# Designing a minibinder against ribonuclease H from Microvirga tunisiensis

This site on ribonuclease H from Microvirga tunisiensis posed a mixed chemical problem. Hydrophobic helix faces lay among charged side chains, with a strand edge close by, so a binder had to cover nonpolar surface while accommodating polar groups that would otherwise face water.

Target sequence: MTNEHAEPVIVAYVNGHTVGNPGPGGWGIAALAKNGTFQELSGTALGSVTNNQMELLAAIALFSRLDRRTEVIVYADSQYLIHGMNEYLAKWKQKAWRTSDGKPVKNAEFWILLDRLTSRHRVTWNWVPGQFISPGNDVADRLAQTAANSQQLAA

Starting 80-residue minibinder: MKKKNKKDKKKEDKKEYKEELKDAAKIFAKIMEEFVGIPFDIEDYFDIDDDSTDEELEKLLDRYEEEFKKAIRKQIIVNR

Here is the predicted structure of the unmutated complex.
């Protein structure tokens, strides 16, 4: 018999969207906790933003919700986000946030914040194909689109 | 004997770390103000003096992170 007094477990899909790129932006999260709690979260951003910035902000918002060490299994259709966290983060930190050709890492401030917010958690980053393949990703994508559209109308 | 001694190097390292901490706090404030739209005055949360230890400085940054989390949580829309 396994005793499940372990830390909380969350499966989350994150997505970002803009109207234009750059343009009005939004982000969405579909999250399922091991205890069966399900949440749909969204938000916007000020000004004209890129798709990649909204992908990062979605993840930042997810981890900003957590009060204690959590195991988080993240799904996203953003290769930018997934490869950034899985492949490039350690190299960027080692090279003082510059790419191999000496230029500053784009969105370094978002990456630095996300790295700090995730460092206390056990996080797995998984890429999924977009559009009509994964229902959780479709929910997060719809939330992001709705938020971006509402930001465009309020501007 | 113009070379830096251990005391001068330690003081120089602490000053550099303090500046890095302030830079990190400015990054958090920039995201809050520019992308989330919440004024975030680093001076209200940031009290460092020259005698602070590295541990004390990290604790101040942890507090800043927690205030950032509180602020962004207020902007999240819960749809369900």
């Amino acid at each position: 018999m396994t005793n499940e007094h372990a830390e909380p477990v969350i499966v989350a899909y994150v997505n970002g969207h803009t109207v234009g790129n750059p343009g009005p932006g939004g982000w969405g999260i579909a999250a399922l906790a091991k205890n069966g709690t399900f949440q749909e979260l969204s938000g916007t951003a000020l000004g004209s933003v890129t798709n990649n910035q909204m992908e990062l902000l979605a993840a930042i918002a997810l981890f900003s919700r957590l009060d204690r060490r959590t195991e988080v299994i993240v799904y996203a259709d953003s290769q930018y986000l997934i490869h950034g966290m899985n492949e490039y983060l350690a190299k960027w930190k080692q090279k003082a946030w510059r790419t191999s050709d000496g230029k500053p890492v784009k969105n370094a401030e978002f990456w630095i914040l996300l790295d700090r917010l995730t460092s206390r958690h056990r996080v797995t980053w998984n890429w999924v194909p977009g559009q009509f393949i994964s229902p959780g990703n479709d929910v997060a994508d719809r939330l992001a689109q709705t938020a971006a559209n509402s930001q465009q109308l309020a501007a | 004997m113009k070379k830096k001694n251990k005391k001068d190097k330690k003081k120089e390292d602490k000053k550099e770390y303090k500046e890095e901490l302030k830079d990190a706090a400015k990054i958090f404030a920039k995201i809050m103000e520019e992308f989330v739209g919440i004024p975030f005055d680093i001076e209200d949360y940031f009290d460092i003096d020259d005698d602070s230890t590295d541990e004390e400085l990290e604790k101040l940054l942890d507090r800043y992170e927690e205030e950032f989390k509180k602020a962004i949580r207020k902007q999240i829309i819960v749809n369900r």

The binder met the site with two helices and a C-terminal tail. Each variant was built on the best design so far, called the baseline, and compared with it. All structures and outcomes here were computed predictions, and no binding was measured.

## Helix 1 and the tail

For I27R+I77L+R80K, the predicted binding verdict was unfavorable. Binder I27 in helix 1 had rested against target E109, while in the tail, I77 had hydrogen-bonded backbone to backbone with target S42 and R80 had formed a salt bridge with target E40. The variant could not be placed reliably on the target, and no single substitution could be blamed.

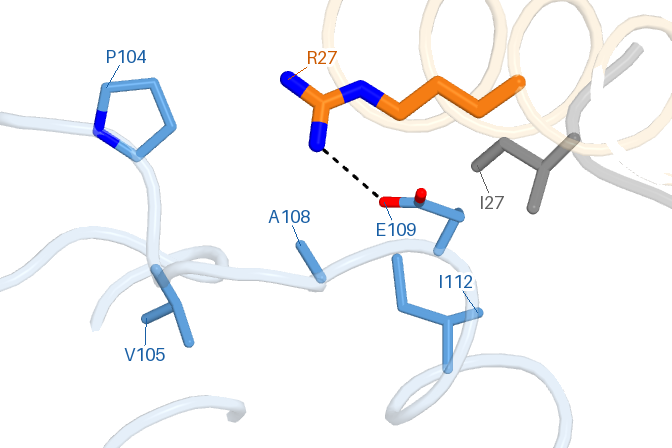
I27R, with the old side chain in gray, the new one in orange, and target P104, V105, A108, E109 and I112 in blue. Dashes in these pictures mark polar contacts in a single prediction; only those that persist from model to model count as bonds in the text.

The I76L variant was expected to bind less tightly than the baseline. Binder I76, at the start of the tail, had nestled against target W27, L41, A61 and R65, but leucine gave no dependable binding mode. Since the two side chains are equal in size, the position of the branch probably mattered.

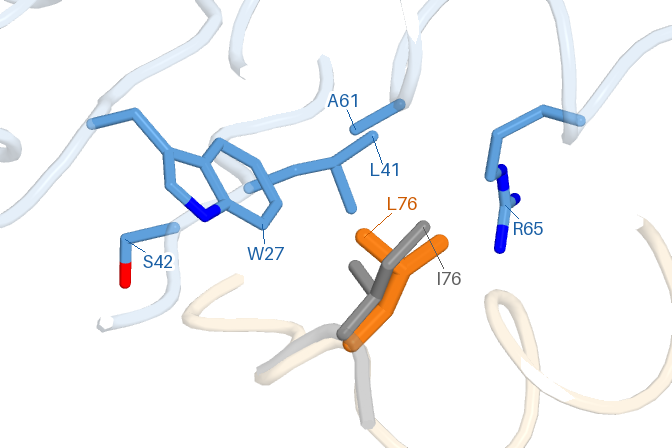
I76L with target W27, L41, A61 and R65.

The A24E variant was compared with the baseline, and its predicted binding was judged better. Alanine at this helix 1 position had made no consistent contact, whereas glutamate lay against target I112 and formed a salt bridge with target R116. The longer, acidic side chain apparently reached partners that a methyl group could not. A24E was carried forward.

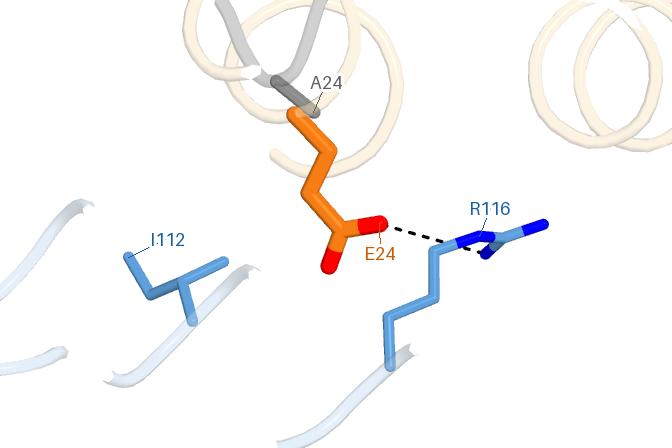
A24E beside target I112 and R116.

E24D in the binder was expected to lower affinity. Aspartate kept the charge, but it lost the salt bridge to target R116 and only grazed target I112. Being one methylene shorter, it probably lacked the reach, and glutamate stayed.

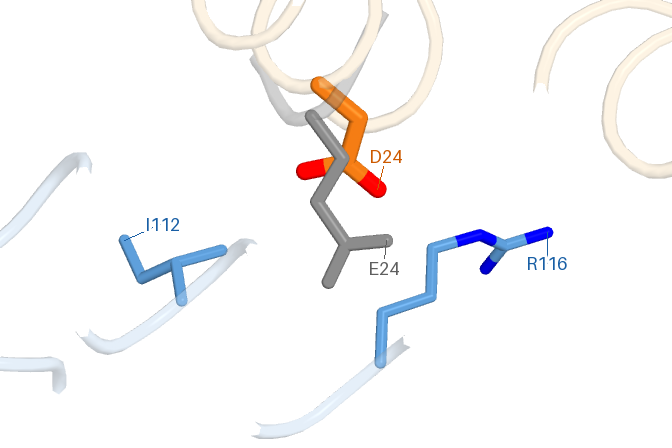
E24D beside target I112 and R116.

When I31S was introduced into the baseline, modelled binding declined. Binder I31 in helix 1 had covered target E109, F110 and L113, of which serine retained only E109. The salt bridge from binder K30 to target E109 also disappeared, although binder D23 gained one with target R98. Leaving the hydrophobic patch uncovered was the likely cost.

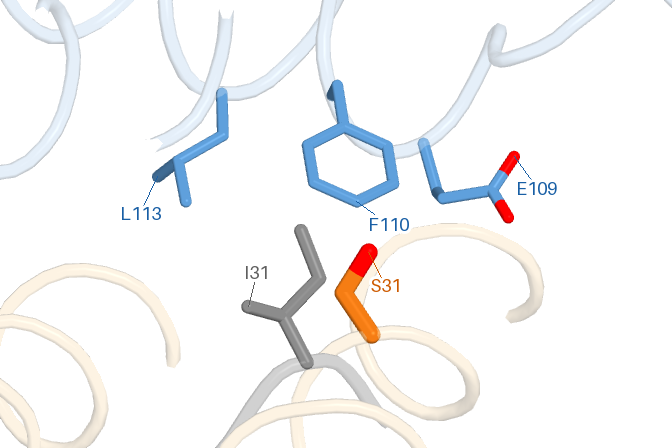
I31S with target E109, F110 and L113.

I76S was predicted to weaken binding greatly. In this baseline the isoleucine touched target W27, L41 and R65, while serine reached only W27. Binder N79 also lost a hydrogen bond to the backbone of target E40. A small polar group presumably left this spot underfilled and loosened the tail.

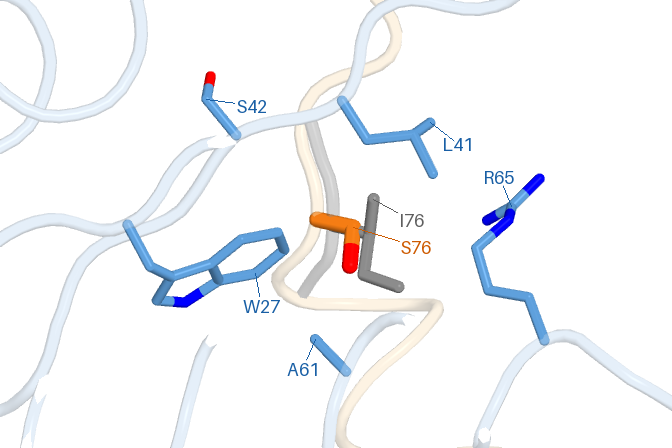
I76S with target W27, L41, A61 and R65.

## The two helices and their adjoining loops

For E65D, the computed verdict was strongly unfavorable. Binder E65 in helix 2 had bridged target R116 and R120 while lying against target L117. Aspartate yielded no trustworthy model of the complex, which suggested that the charge needed glutamate's length to engage the arginines.

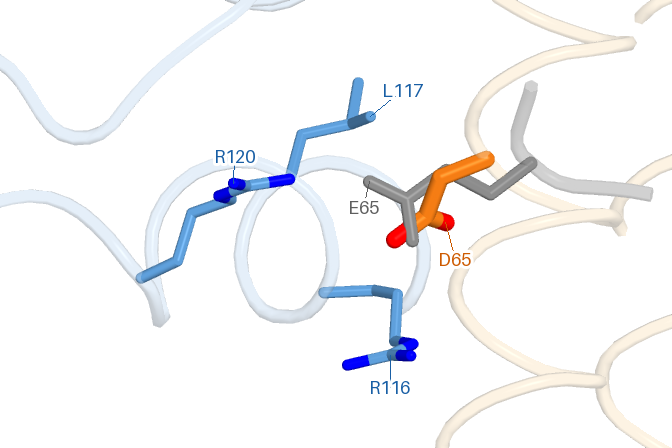
E65D with target R116, L117 and R120.

The F68I variant was expected to bind far less tightly than the baseline. The ring of binder F68 in helix 2 had spanned target I60 and L113, but isoleucine reached only L113. Binder I27 also lost contact with target I112. The smaller side chain, though still hydrophobic, seemed unable to bridge the two target helices.

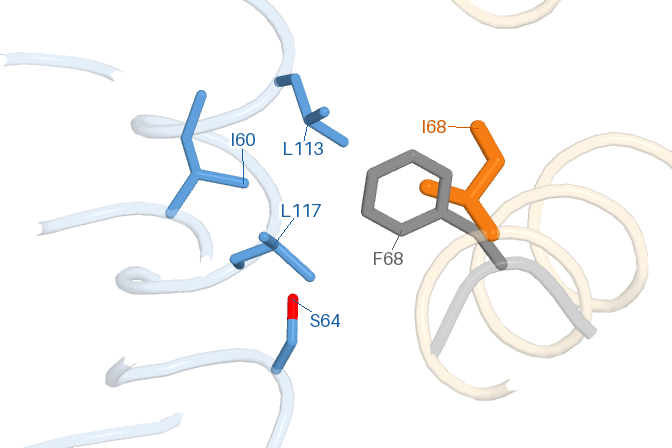
F68I with target I60, S64, L113 and L117.

Set against the baseline, K30V+G37A+Q75H was judged worse in predicted binding. Valine removed the salt bridge from binder K30 to target E109. Binder A37, in the loop after helix 1, settled against target L46, and H75 in helix 2 only brushed target S42 and G43. The lost charge pair was a plausible cause, but it was not tested alone, and binder E58 gained another with target R116.

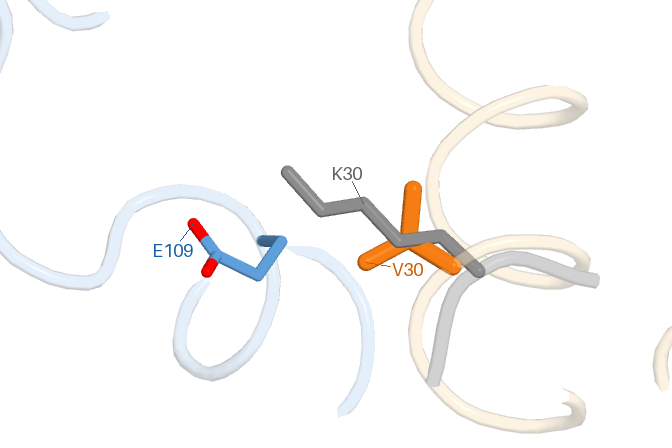
K30V beside target E109.

I31M in the binder was expected to reduce affinity. Methionine touched target E109, F110 and L113 just as isoleucine had, so the local contacts did not explain the result. Farther away, binder L61 lost its packing against target R116, and binder N79 lost a hydrogen bond to target E40. Together with I31S, this hinted that isoleucine's compact, branched shape helped seat the binder.

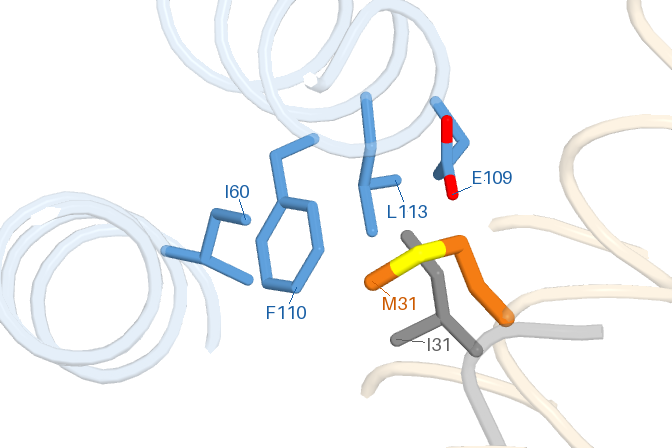
I31M with target I60, E109, F110 and L113.

## Helix 2, the strand edge and the target loops

When I76E was introduced, predicted binding fell sharply. Isoleucine's packing against target W27, L41 and R65 gave way to a complex too uncertain to interpret. Burying a carboxylate there would probably be costly, and with leucine and serine also faring worse, the site appeared to select for both hydrophobicity and shape.

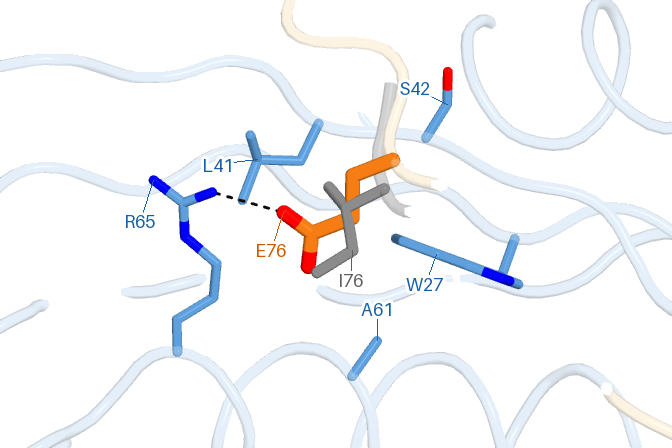
I76E with target W27, L41, A61 and R65.

E33Q+I72Y+N79I weakened modelled binding. Binder position 33 skimmed target L46 before and after. In helix 2, Y72 made closer contact than isoleucine, pressing against target I60, A61 and S64 and hydrogen-bonding to the backbone of target L57. In the tail, I79 kept its backbone pairing with target E40 but lost asparagine's side-chain hydrogen bonds to target E40 and S42, along with its contact with target L143. Those losses may have outweighed the gains, though the substitutions were not separated.

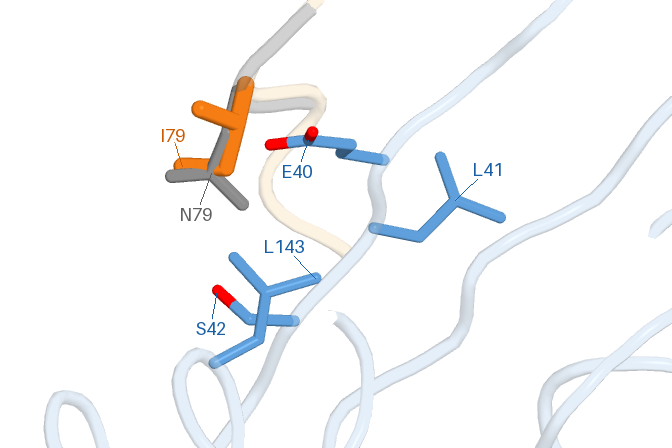
N79I with target E40, L41, S42 and L143.

For E65R, the predicted verdict was heavily unfavorable. The substitution put a positive charge where glutamate had paired with target R116 and R120, and no reliable placement emerged. Repulsion was the natural inference. Taken with E65D, it suggested that both charge and length counted here.

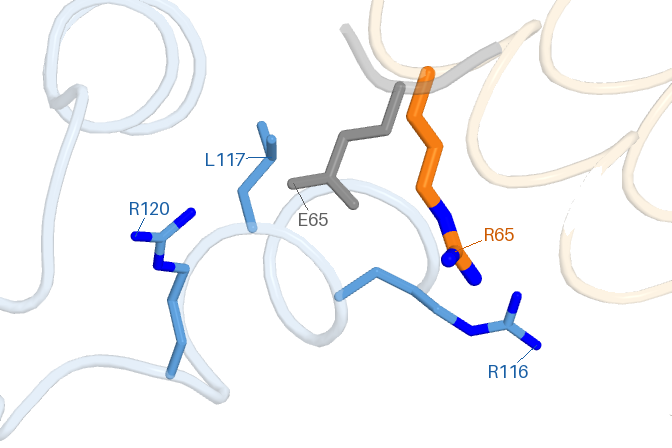
E65R with target R116, L117 and R120.

The K69L variant was expected to bind much less tightly than the baseline. Binder K69 in helix 2 had lain along target S64 and donated a hydrogen bond to the backbone of target L66. Leucine's side chain has no donor, which may explain the drop, although the resulting model was too uncertain to show its contacts.

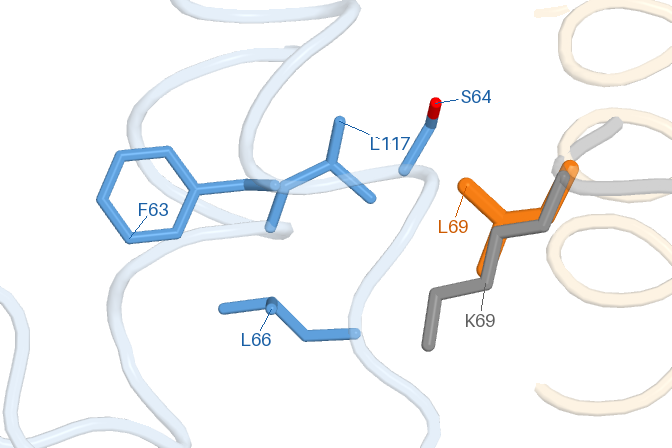
K69L with target F63, S64, L66 and L117.

R73Q was compared with the baseline, and its computed binding came out far worse. Like arginine, glutamine at this helix 2 position hydrogen-bonded to the backbone of target S64 and leaned on target R65, to which it even added a hydrogen bond. However, the salt bridge to target D67 vanished, and binder I31 lost contact with target E109. A neutral hydrogen bond was apparently a poor replacement for the charge pair.

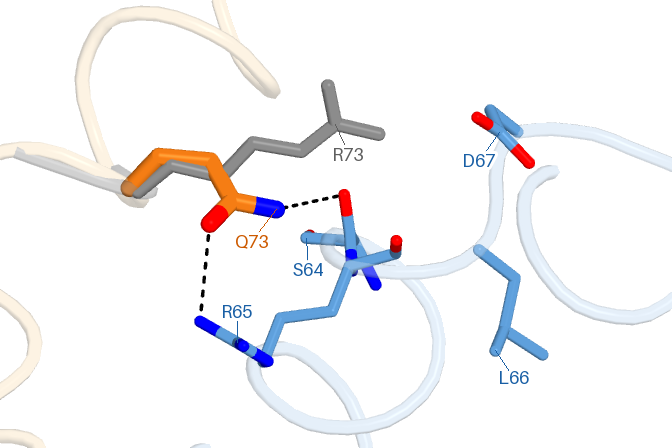
R73Q with target S64, R65, L66 and D67.

E34N+F35Y+I77A was expected to lower affinity substantially. Binder position 34 remained in marginal contact with target L46. Binder Y35 preserved phenylalanine's backbone hydrogen bond to target L46 and its packing against target V49 and F110, adding a hydrogen bond to target E109. In the tail, A77 lost the backbone pairing with target S42, and N79 lost a hydrogen bond to target E40. Alanine favors extended conformations less than isoleucine does, so the tail may have frayed, but its effect was not isolated.

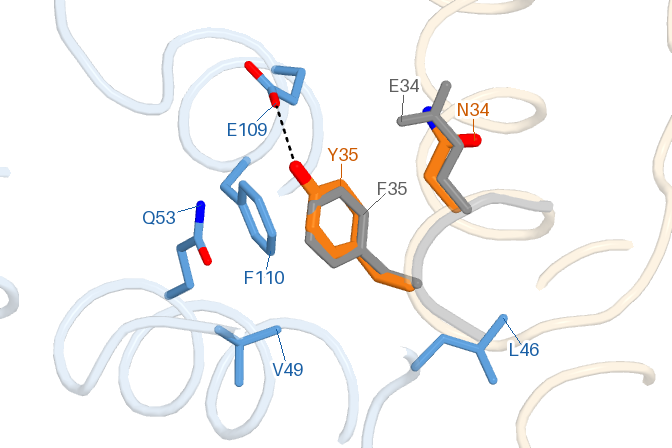
F35Y and E34N with target L46, V49, Q53, E109 and F110.

## Around the rim of the interface

When I27S was introduced into the baseline, predicted binding improved. Serine touched target E109 and I112 just as isoleucine had, so the contacts offered no explanation. A small polar residue may simply have been easier to accommodate, which would fit the earlier variant containing I27R, though that one also altered the tail. I27S joined A24E in the baseline.

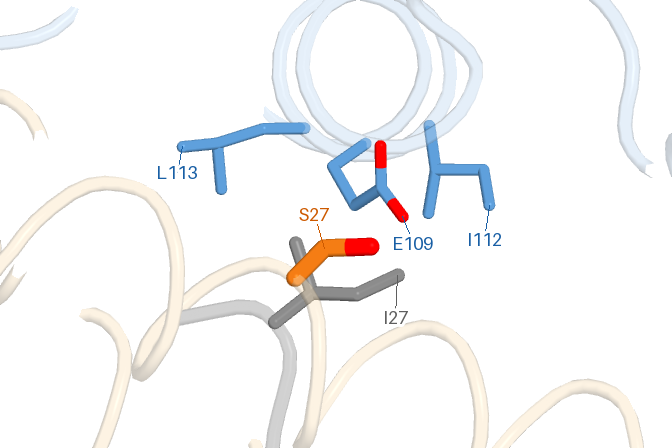
I27S with target E109, I112 and L113.

L61N had essentially no effect on predicted binding. Binder L61 in helix 2 only grazed target R116 in this baseline, and N61 formed a hydrogen bond with it involving the backbone. The position seemed to tolerate a polar residue without benefiting from it, and leucine was retained.

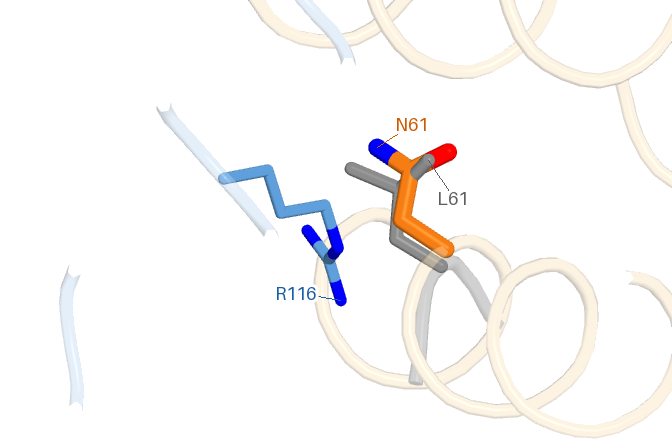
L61N beside target R116.

For D23F+D54A+Q75Y, the predicted verdict was favorable. Binder D23 in helix 1 had scarcely reached target I112, whereas phenylalanine lay against target E109 and I112. Binder Q75 had only brushed target S42 and G43, while tyrosine covered target W27, G43 and T44 and hydrogen-bonded to W27 and the T44 backbone. Binder position 54 made no lasting contact in either form, and packing against target A61 passed from binder I72 to I76. Either ring could have helped by covering more surface, but neither was tested alone. All three substitutions were kept.

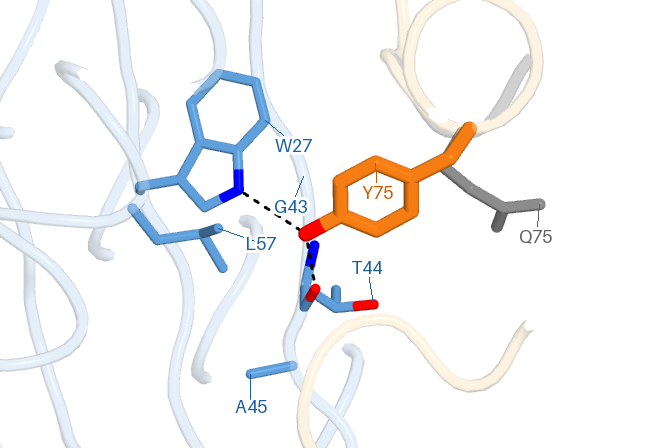
Q75Y with target W27, G43, T44, A45 and L57.

## The whole interface

The best design overall carried D23F+A24E+I27S+D54A+Q75Y. Its predicted binding was far better than that of the starting design, and its interface was modelled with confidence.

Final sequence: MKKKNKKDKKKEDKKEYKEELKFEAKSFAKIMEEFVGIPFDIEDYFDIDDDSTAEELEKLLDRYEEEFKKAIRKYIIVNR

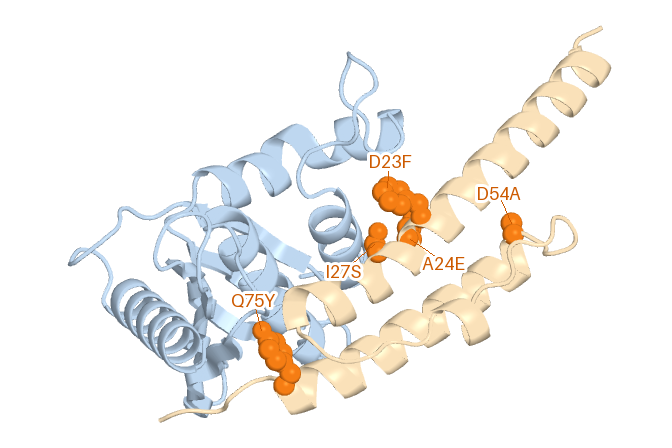
The final complex, with the target in pale blue, the binder in pale orange, and side chains that differ from the start as orange spheres.

The predictions favored closely fitted hydrophobic anchors on the binder: isoleucine at 31 against target F110 and L113, phenylalanine at 68 across target I60 and L113, and isoleucine at 76 against target W27 and L41. Around these, they favored long charged side chains: glutamate at 24 and 65 facing target R116, with 65 also reaching target R120, lysine at 69 for the backbone of target L66, and arginine at 73 for target D67.

At the rim, serine was preferred to isoleucine at binder position 27, and position 61 accepted leucine or asparagine. Evidence from combined substitutions, and therefore less certain, supported aromatic residues at 23 and 75, and a tail that kept I77 and N79 paired with target S42 and E40.

On these predictions, the changes to avoid were shortening those glutamates, removing or reversing the key charges, and shrinking the anchors or making them polar. Even conservative substitutions such as I76L and I31M lowered predicted binding, which suggested that this target wanted a particular length and shape as well as a particular class of side chain.